The target is the small ribosomal subunit protein bS20 from Chrysiogenaceae: MAHTSSARKRIRQSQKKHARNSYVKTTLRTFNKKFNKAVEAGDKEQVQTLFRQCQKKFSQAAAKGVIHKNTASRKVSRLAQAAKKVLVES

The starting binder is a nanobody of 118 residues: EVQLQASGGGLVQPGGSLRLSCAASGITISEVAMSWYRQAPGKQREVVATIFTWGMIDYQDSVEGRFTISRDMAKNTVYLQMNSLKPEDTAVYFCNALDFTPRFVEYWGQGTQVTVSS

Predicted structure:
Amino acid sequence: MAHTSSARKRIRQSQKKHARNSYVKTTLRTFNKKFNKAVEAGDKEQVQTLFRQCQKKFSQAAAKGVIHKNTASRKVSRLAQAAKKVLVES
Amino acid sequence: EVQLQASGGGLVQPGGSLRLSCAASGITISEVAMSWYRQAPGKQREVVATIFTWGMIDYQDSVEGRFTISRDMAKNTVYLQMNSLKPEDTAVYFCNALDFTPRFVEYWGQGTQVTVSS
Repeated sequence: MAHTSSARKRIRQSQKKHARNSYVKTTLRTFNKKFNKAVEAGDKEQVQTLFRQCQKKFSQAAAKGVIHKNTASRKVSRLAQAAKKVLVES
Repeated sequence: EVQLQASGGGLVQPGGSLRLSCAASGITISEVAMSWYRQAPGKQREVVATIFTWGMIDYQDSVEGRFTISRDMAKNTVYLQMNSLKPEDTAVYFCNALDFTPRFVEYWGQGTQVTVSS
């Protein structure tokens, strides 16, 4: 019977999924920090570039189930409003 | 020429429903973020609902569960279904398009009045 082998496989799969999710979440936090710095500096070109990248990464993370769909949508909406203040209203 | 034509406003009793429509021309609604904003008398204009190019939707907390934003790609039209309307929903409602792919360009429609009163 393969009880131990199946248990080891499940543990490896869970560890691999956890590492991927942690990496993706760290990447999202890094982009969010970069974005906020660019907004604070009023760097219009950087804000536009970073927003496009953040939008794509949050959407991809939600599609992978790494973050909840509503969380991704809410975060992108906040980033869009911040970008708008720099790129359109200033 | 980008034009956004908002319609569907009116007078309704508390608990009632209205459906707003925003017919777009000069842009393709699947390629931009489409939003509904509202402005009550003496208040700043505020975002109510947004549908992003990839289909994600965000609602203001006060309307979530009561309002539904949707798109009809064939008609190039965005809707806001407003249920369980309250007096605090009284405002002029505006359709907004935000194109952020090469540069942030914002387009506004004219407002449509929604009045919730007994």

The site lies on the target's helices between Q48 and V88, where nonpolar side chains are interspersed with polar and positively charged ones. Residues are numbered sequentially along each chain, without an antibody numbering scheme, and every substitution is in the binder. All structures and outcomes here are computed, and none is measured.

The first round makes M56L in CDR2. The starting design has no reliable pose, so the methionine's contacts are unknown. The variant is expected to be a stronger binder and becomes the current lead. L56 rests against the target's F58, S59, A72, S73 and V76, a largely nonpolar patch that a compact, branched side chain may fit better than flexible methionine.

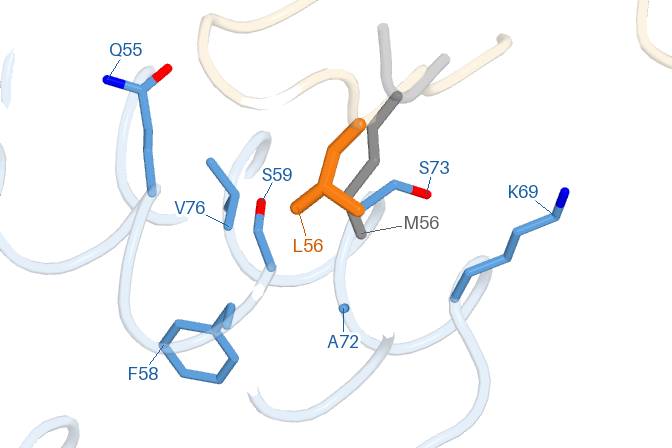
M56L near the target's F58, S59, A72, S73 and V76, with the old side chain gray, the new one orange and target residues blue. The close-ups each come from a single predicted structure, whose polar contacts are dashed; some don't hold up in repeat predictions, and the text doesn't count them.

F104Q, in CDR3, replaces a ring that lies against the target's F51, A83, K84, L87 and V88. The substitution is predicted to be highly damaging. No dependable pose remains, so it is unclear whether the lost packing or some other effect of glutamine is responsible.

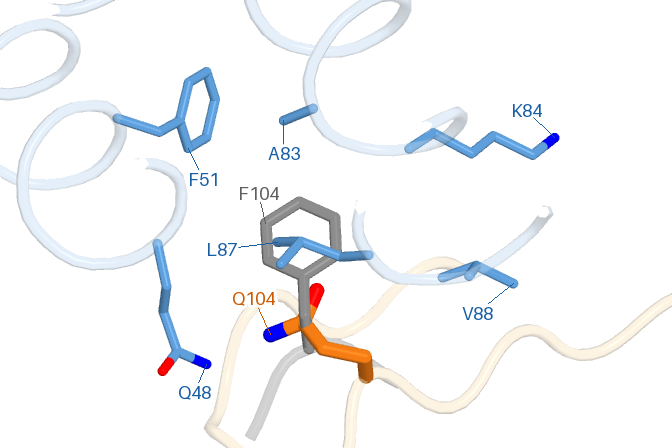
F104Q with the target's F51, A83, K84, L87 and V88.

F100W enlarges a CDR3 residue that touches the target's F51 and Q55. This design is expected to be a weaker binder than the current lead. Tryptophan keeps both contacts and adds the target's R52, but CDR2 contacts rearrange, and the binder's T53 loses its hydrogen bond to the target's Q55. The larger ring may nudge the neighbouring loop out of position.

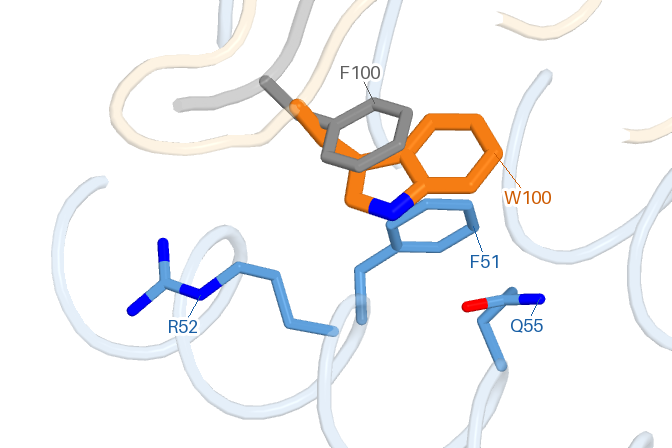
F100W beside the target's F51, R52 and Q55.

The next round pairs W54Y in CDR2 with P102G in CDR3. The tryptophan leans on the target's K56, and the proline's backbone hydrogen-bonds to the target's Q48. Together the substitutions are predicted to be advantageous, and both enter the current lead. Y54 spreads across the target's Q55, K56 and S59, and the G102 backbone bonds to both Q48 and R52, although the binder's L56 leaves the target's V76. A better-seated ring or a freer loop could each explain the gain.

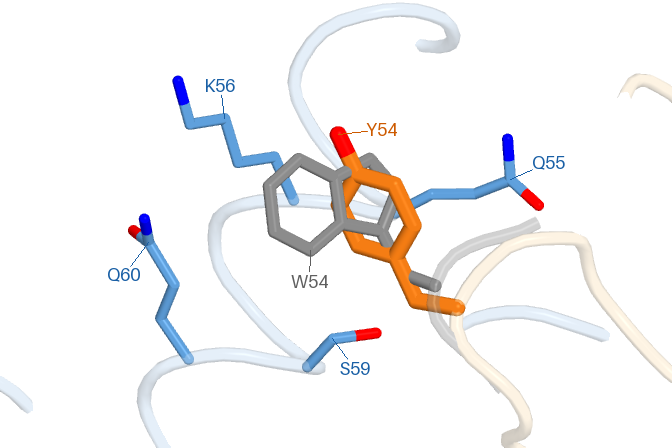
W54Y with the target's Q55, K56, S59 and Q60.

Y54D puts a short, acidic side chain where tyrosine covers the target's Q55, K56 and S59. The result is expected to be a much weaker binder. Aspartate makes only a hydrogen bond to S59, with no salt bridge to K56, and the binder's G102 loses its bond to the target's R52. One polar contact is apparently a poor exchange for the ring's broad surface.

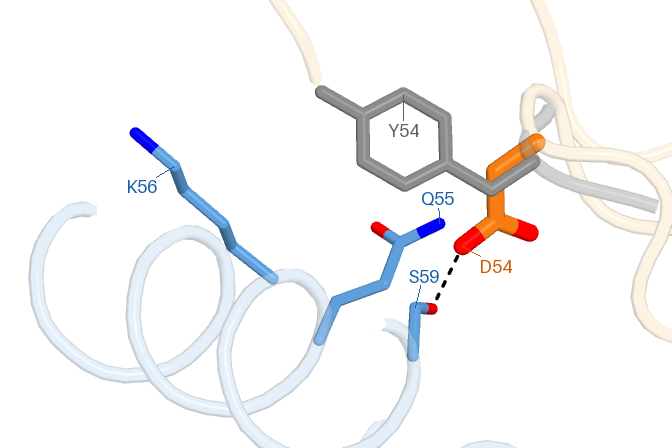
Y54D beside the target's Q55, K56 and S59.

G102Y adds a large side chain at a position whose backbone bonds to the target's Q48 and R52. It is predicted to be tolerated, with no real gain, and the current lead keeps glycine. Tyrosine only grazes Q48, while the binder's L56 regains the target's V76 and F100 reaches R52. These contacts may offset the lost bonds, and glycine does not appear essential here.

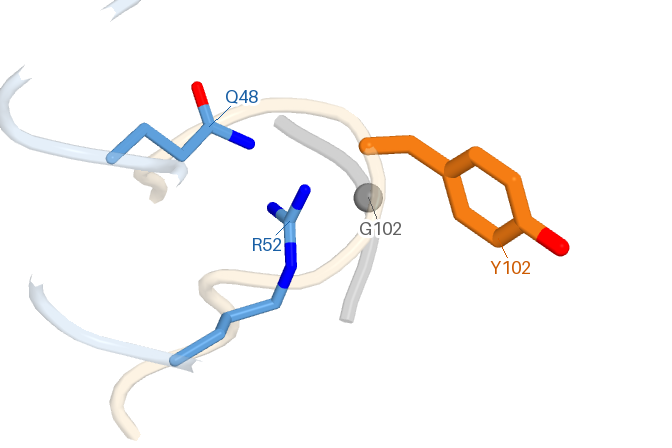
G102Y near the target's Q48 and R52.

L56Y alters the CDR2 leucine that now sits against the target's S59, A72 and S73. The prediction is that this is severely damaging. The variant cannot be placed on the target with confidence, plausibly because a long, rigid ring does not fit the space that leucine occupies.

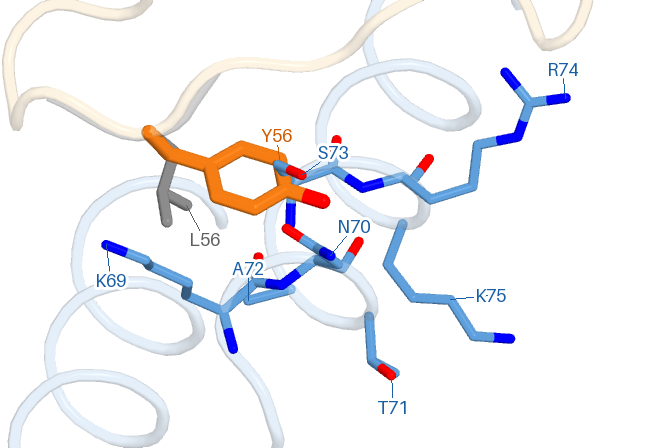
L56Y superimposed on the earlier design's pose, with the target's K69 through K75.

F104K changes the phenylalanine that, in the current lead, contacts the target's Q48, F51, A83, L87 and V88. The variant is expected to be a much stronger binder and takes over as the current lead. Lysine itself has no steady contact with the target. Instead, the binder's F52 gains the target's F51, the T53 backbone bonds to Q55, and L56 returns to V76. The binder's F100 leaves Q55 and now covers the target's A83 and L87, while G102 loses its bond to R52. The benefit therefore seems to come from a reseating of the loops, though the contacts do not explain why lysine permits this when glutamine, in an earlier lead, does not.

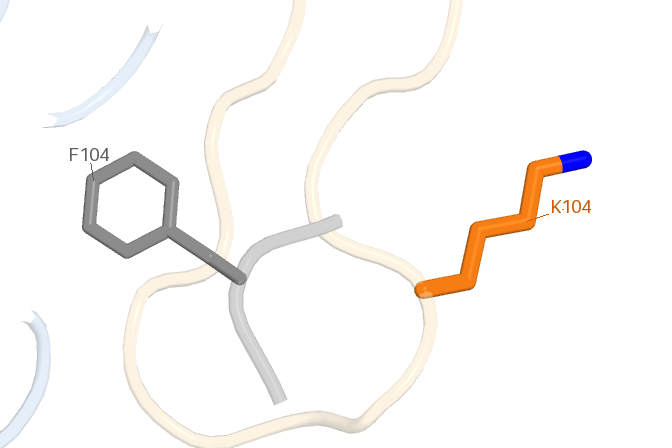
F104K with the old binder superimposed on the new pose and no target residue close enough to be drawn.

I29V shortens a CDR1 residue that has no steady contact with the target. Predicted binding is essentially unchanged, and isoleucine stays. Valine also remains clear of the target, which probably explains the tolerance, and a new hydrogen bond from the binder's framework Y37 to the target's Q81 brings no evident benefit.

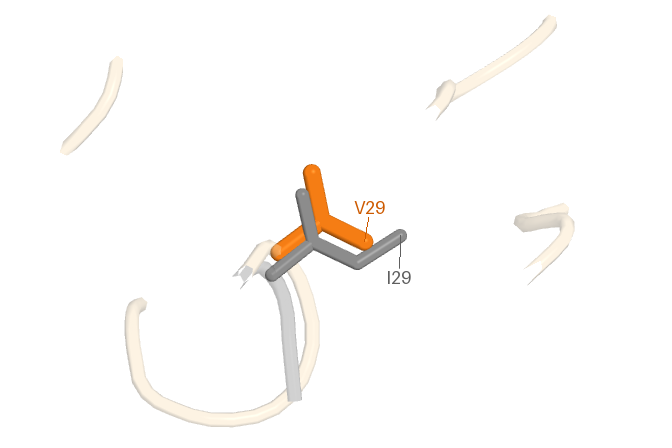
I29V, with no target residue near enough to be drawn.

Y54H and F100K are tested together. The tyrosine lies over the target's Q55, K56 and S59, and the phenylalanine contacts F51, A80, A83 and L87 while its backbone bonds to R52. The pair is predicted to be very damaging, and no credible pose emerges. A charge would suit the nonpolar patch under the binder's F100 poorly, and histidine offers less surface than tyrosine, but their effects cannot be separated.

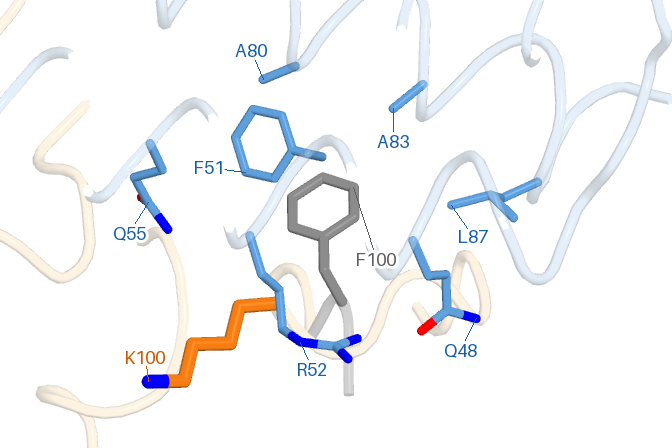
F100K overlaid on the earlier design's pose, with the target's F51, R52, A80, A83 and L87.

E106W replaces a CDR3 glutamate that both rests against the target's K84 and forms a salt bridge with it. A far weaker binder is expected. The model finds no reliable pose, which could reflect the lost charge pair, the bulk of tryptophan, or both.

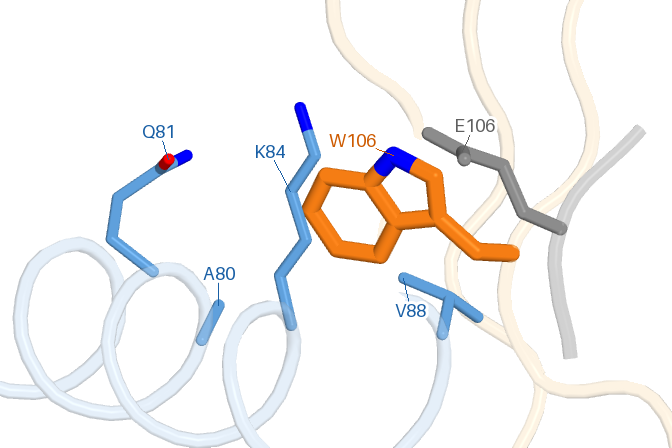
E106W with the target's A80, Q81, K84 and V88.

E106V exchanges the same partner of the target's K84 for a small nonpolar residue. This substitution is predicted to be strongly damaging. Valine touches the target's K84 and V88 but cannot form the salt bridge, while the binder's F100 loses A80 and T101 loses its backbone bond to Q48. Since a small and a large uncharged residue both fare badly, the charge pair probably helps hold CDR3 in place.

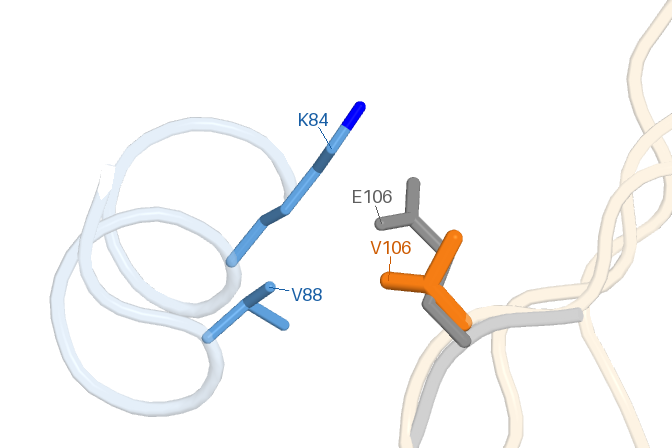
E106V beside the target's K84 and V88.

Another round combines Y54N, at the ring covering the target's Q55, K56 and S59, with E106D, at the salt bridge to the target's K84. The design is expected to be a much weaker binder. It has no trustworthy pose. Asparagine lacks the ring, and aspartate keeps the charge but has less reach, so either could be responsible.

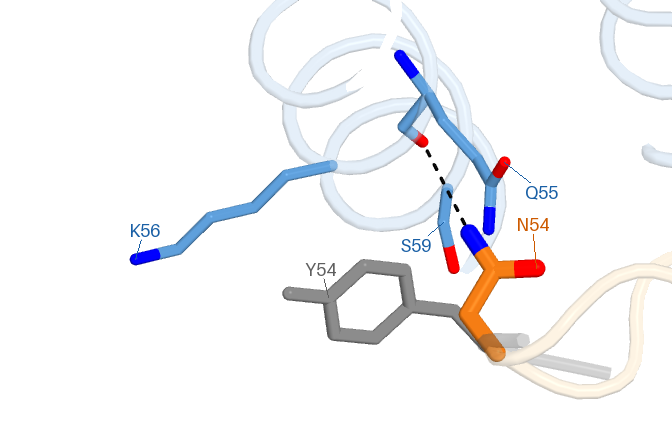
Y54N with the target's Q55, K56 and S59.

F52N changes a CDR2 phenylalanine nestled among the target's F51, Q55, V76, S77 and A80. It is predicted to be damaging. Asparagine only brushes Q55, S59 and V76, and among other shifts the binder's T53 loses its backbone bond to Q55 and L56 slips off V76. The ring likely fills a space that a small polar group cannot, supporting the rest of the loop.

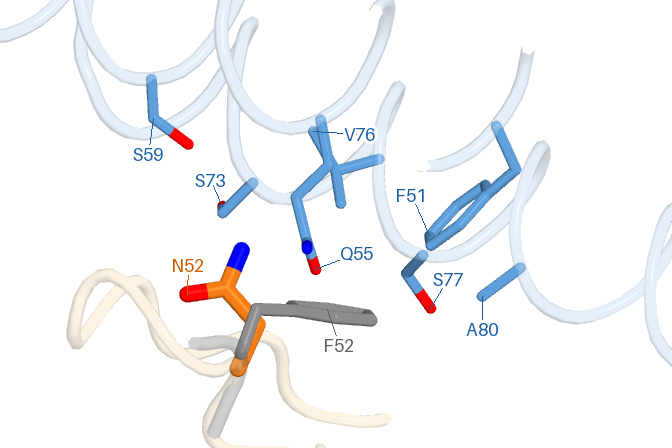
F52N among the target's F51, Q55, V76, S77 and A80.

F52P places proline at the same position, where the ring spans the target's F51, Q55, V76, S77 and A80. Here the expectation is a far weaker binder. No pose is assigned with confidence. Proline gives up the aromatic packing and may also distort the backbone leading into CDR2.

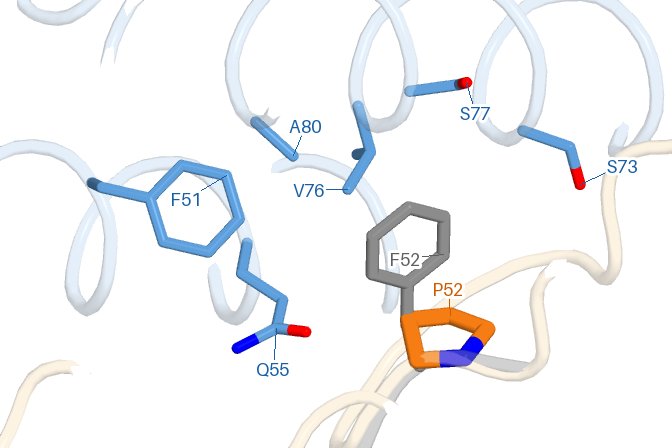
F52P overlaid on the earlier design's pose, with the target's F51, Q55, V76, S77 and A80.

D58N in CDR2 is made alongside F100L. The aspartate contacts the target's S73, R74 and S77, forming a salt bridge with R74 and a hydrogen bond with S77. The phenylalanine covers the target's F51, A80, A83 and L87, with a backbone bond to R52. The combination is predicted to be damaging. N58 still touches S73 and S77 but loses both polar interactions, and L100 retains only F51. Either the neutralised charge or the reduced nonpolar coverage could account for the decline.

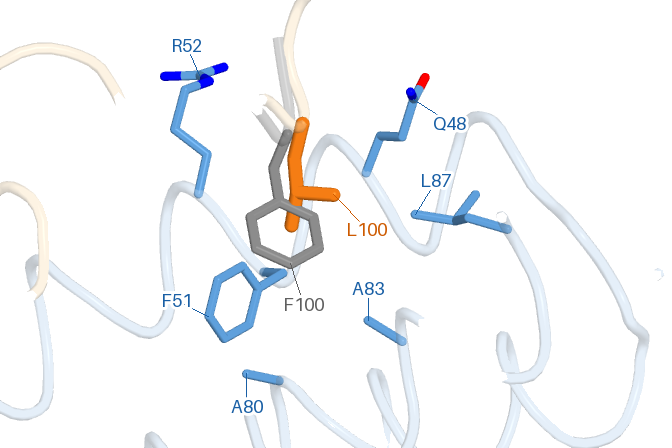
F100L with the target's F51, R52, A80, A83 and L87.

Y59Q and T101D alter a CDR2 tyrosine that skims the target's R74 and a CDR3 threonine whose backbone bonds to the target's Q48. The variant is expected to be a weaker binder. Q59 has no steady contact, D101 forms a salt bridge with the target's R52, and the binder's F100 backbone switches from R52 to Q48. The new charge pair does not yield a net gain, and the contacts leave open which substitution is costly.

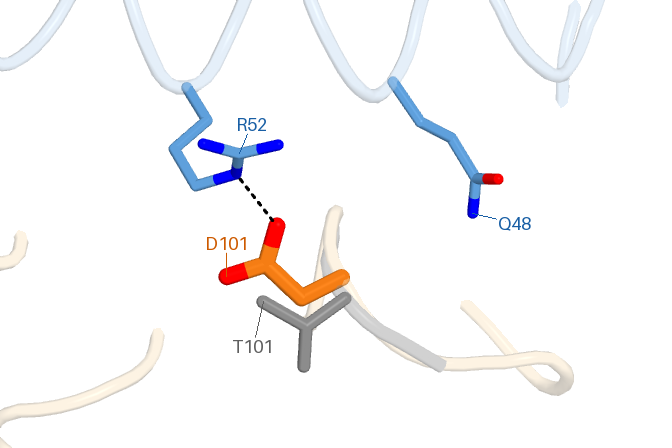
T101D near the target's Q48 and R52.

Y54R is combined with L98V in CDR3. The tyrosine rests on the target's Q55, K56 and S59, and the leucine on the target's K84. These substitutions are predicted to be highly damaging, leaving no reliable pose. Arginine may be repelled by K56, and valine may fall short of K84, but neither is tested alone.

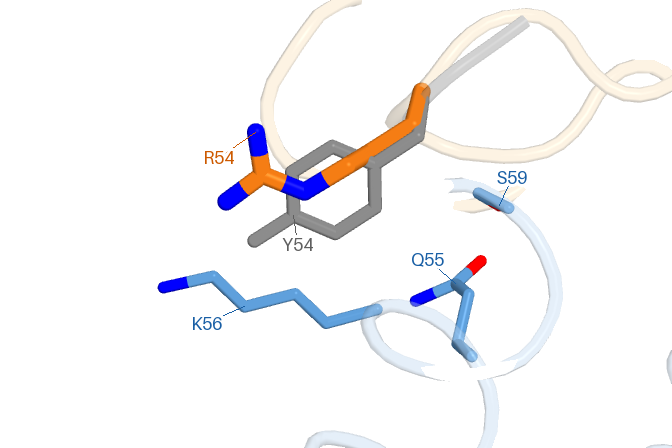
Y54R superimposed on the earlier design's pose, with the target's Q55, K56 and S59.

The best design overall carries W54Y, M56L, P102G and F104K. It has a confidently modelled interface and is expected to be a much stronger binder than the starting nanobody.

Its sequence is: EVQLQASGGGLVQPGGSLRLSCAASGITISEVAMSWYRQAPGKQREVVATIFTYGLIDYQDSVEGRFTISRDMAKNTVYLQMNSLKPEDTAVYFCNALDFTGRKVEYWGQGTQVTVSS

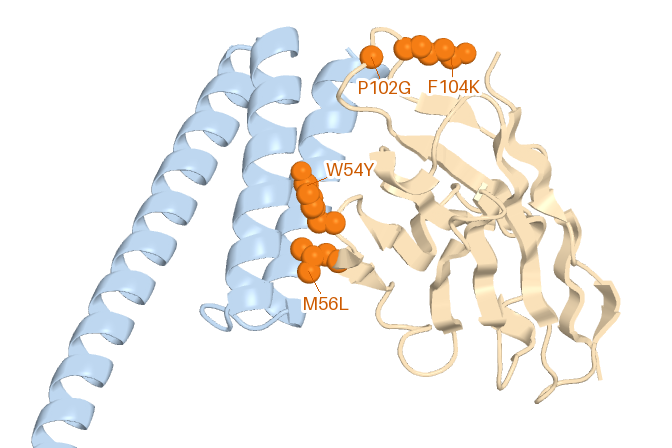
The whole final complex, with the target pale blue, the binder pale orange and the side chains that differ from the start as orange spheres.

Against this target, the predictions favor close nonpolar packing from CDR2 and CDR3, flanked by acidic residues. In the binder, position 52 suits an aromatic ring over the target's F51, V76 and A80, and position 54 a tyrosine across Q55, K56 and S59. Position 56 suits a compact leucine against the target's A72 and V76, and position 100 a phenylalanine over F51, A80, A83 and L87. The binder's E106 pairs with the target's K84, while D58 and framework D61 pair with R74, although only the glutamate is tested alone. Backbone hydrogen bonds to the target's Q48, R52, Q55 and S73 complete the interface.

At binder position 104 the predictions favor lysine, apparently for indirect reasons, and positions 29 and 102 accept the alternatives tried. They argue against larger rings at 56 and 100, small polar residues at 52 and 54, proline at 52, glutamine at 104, and loss of the negative charge at 106.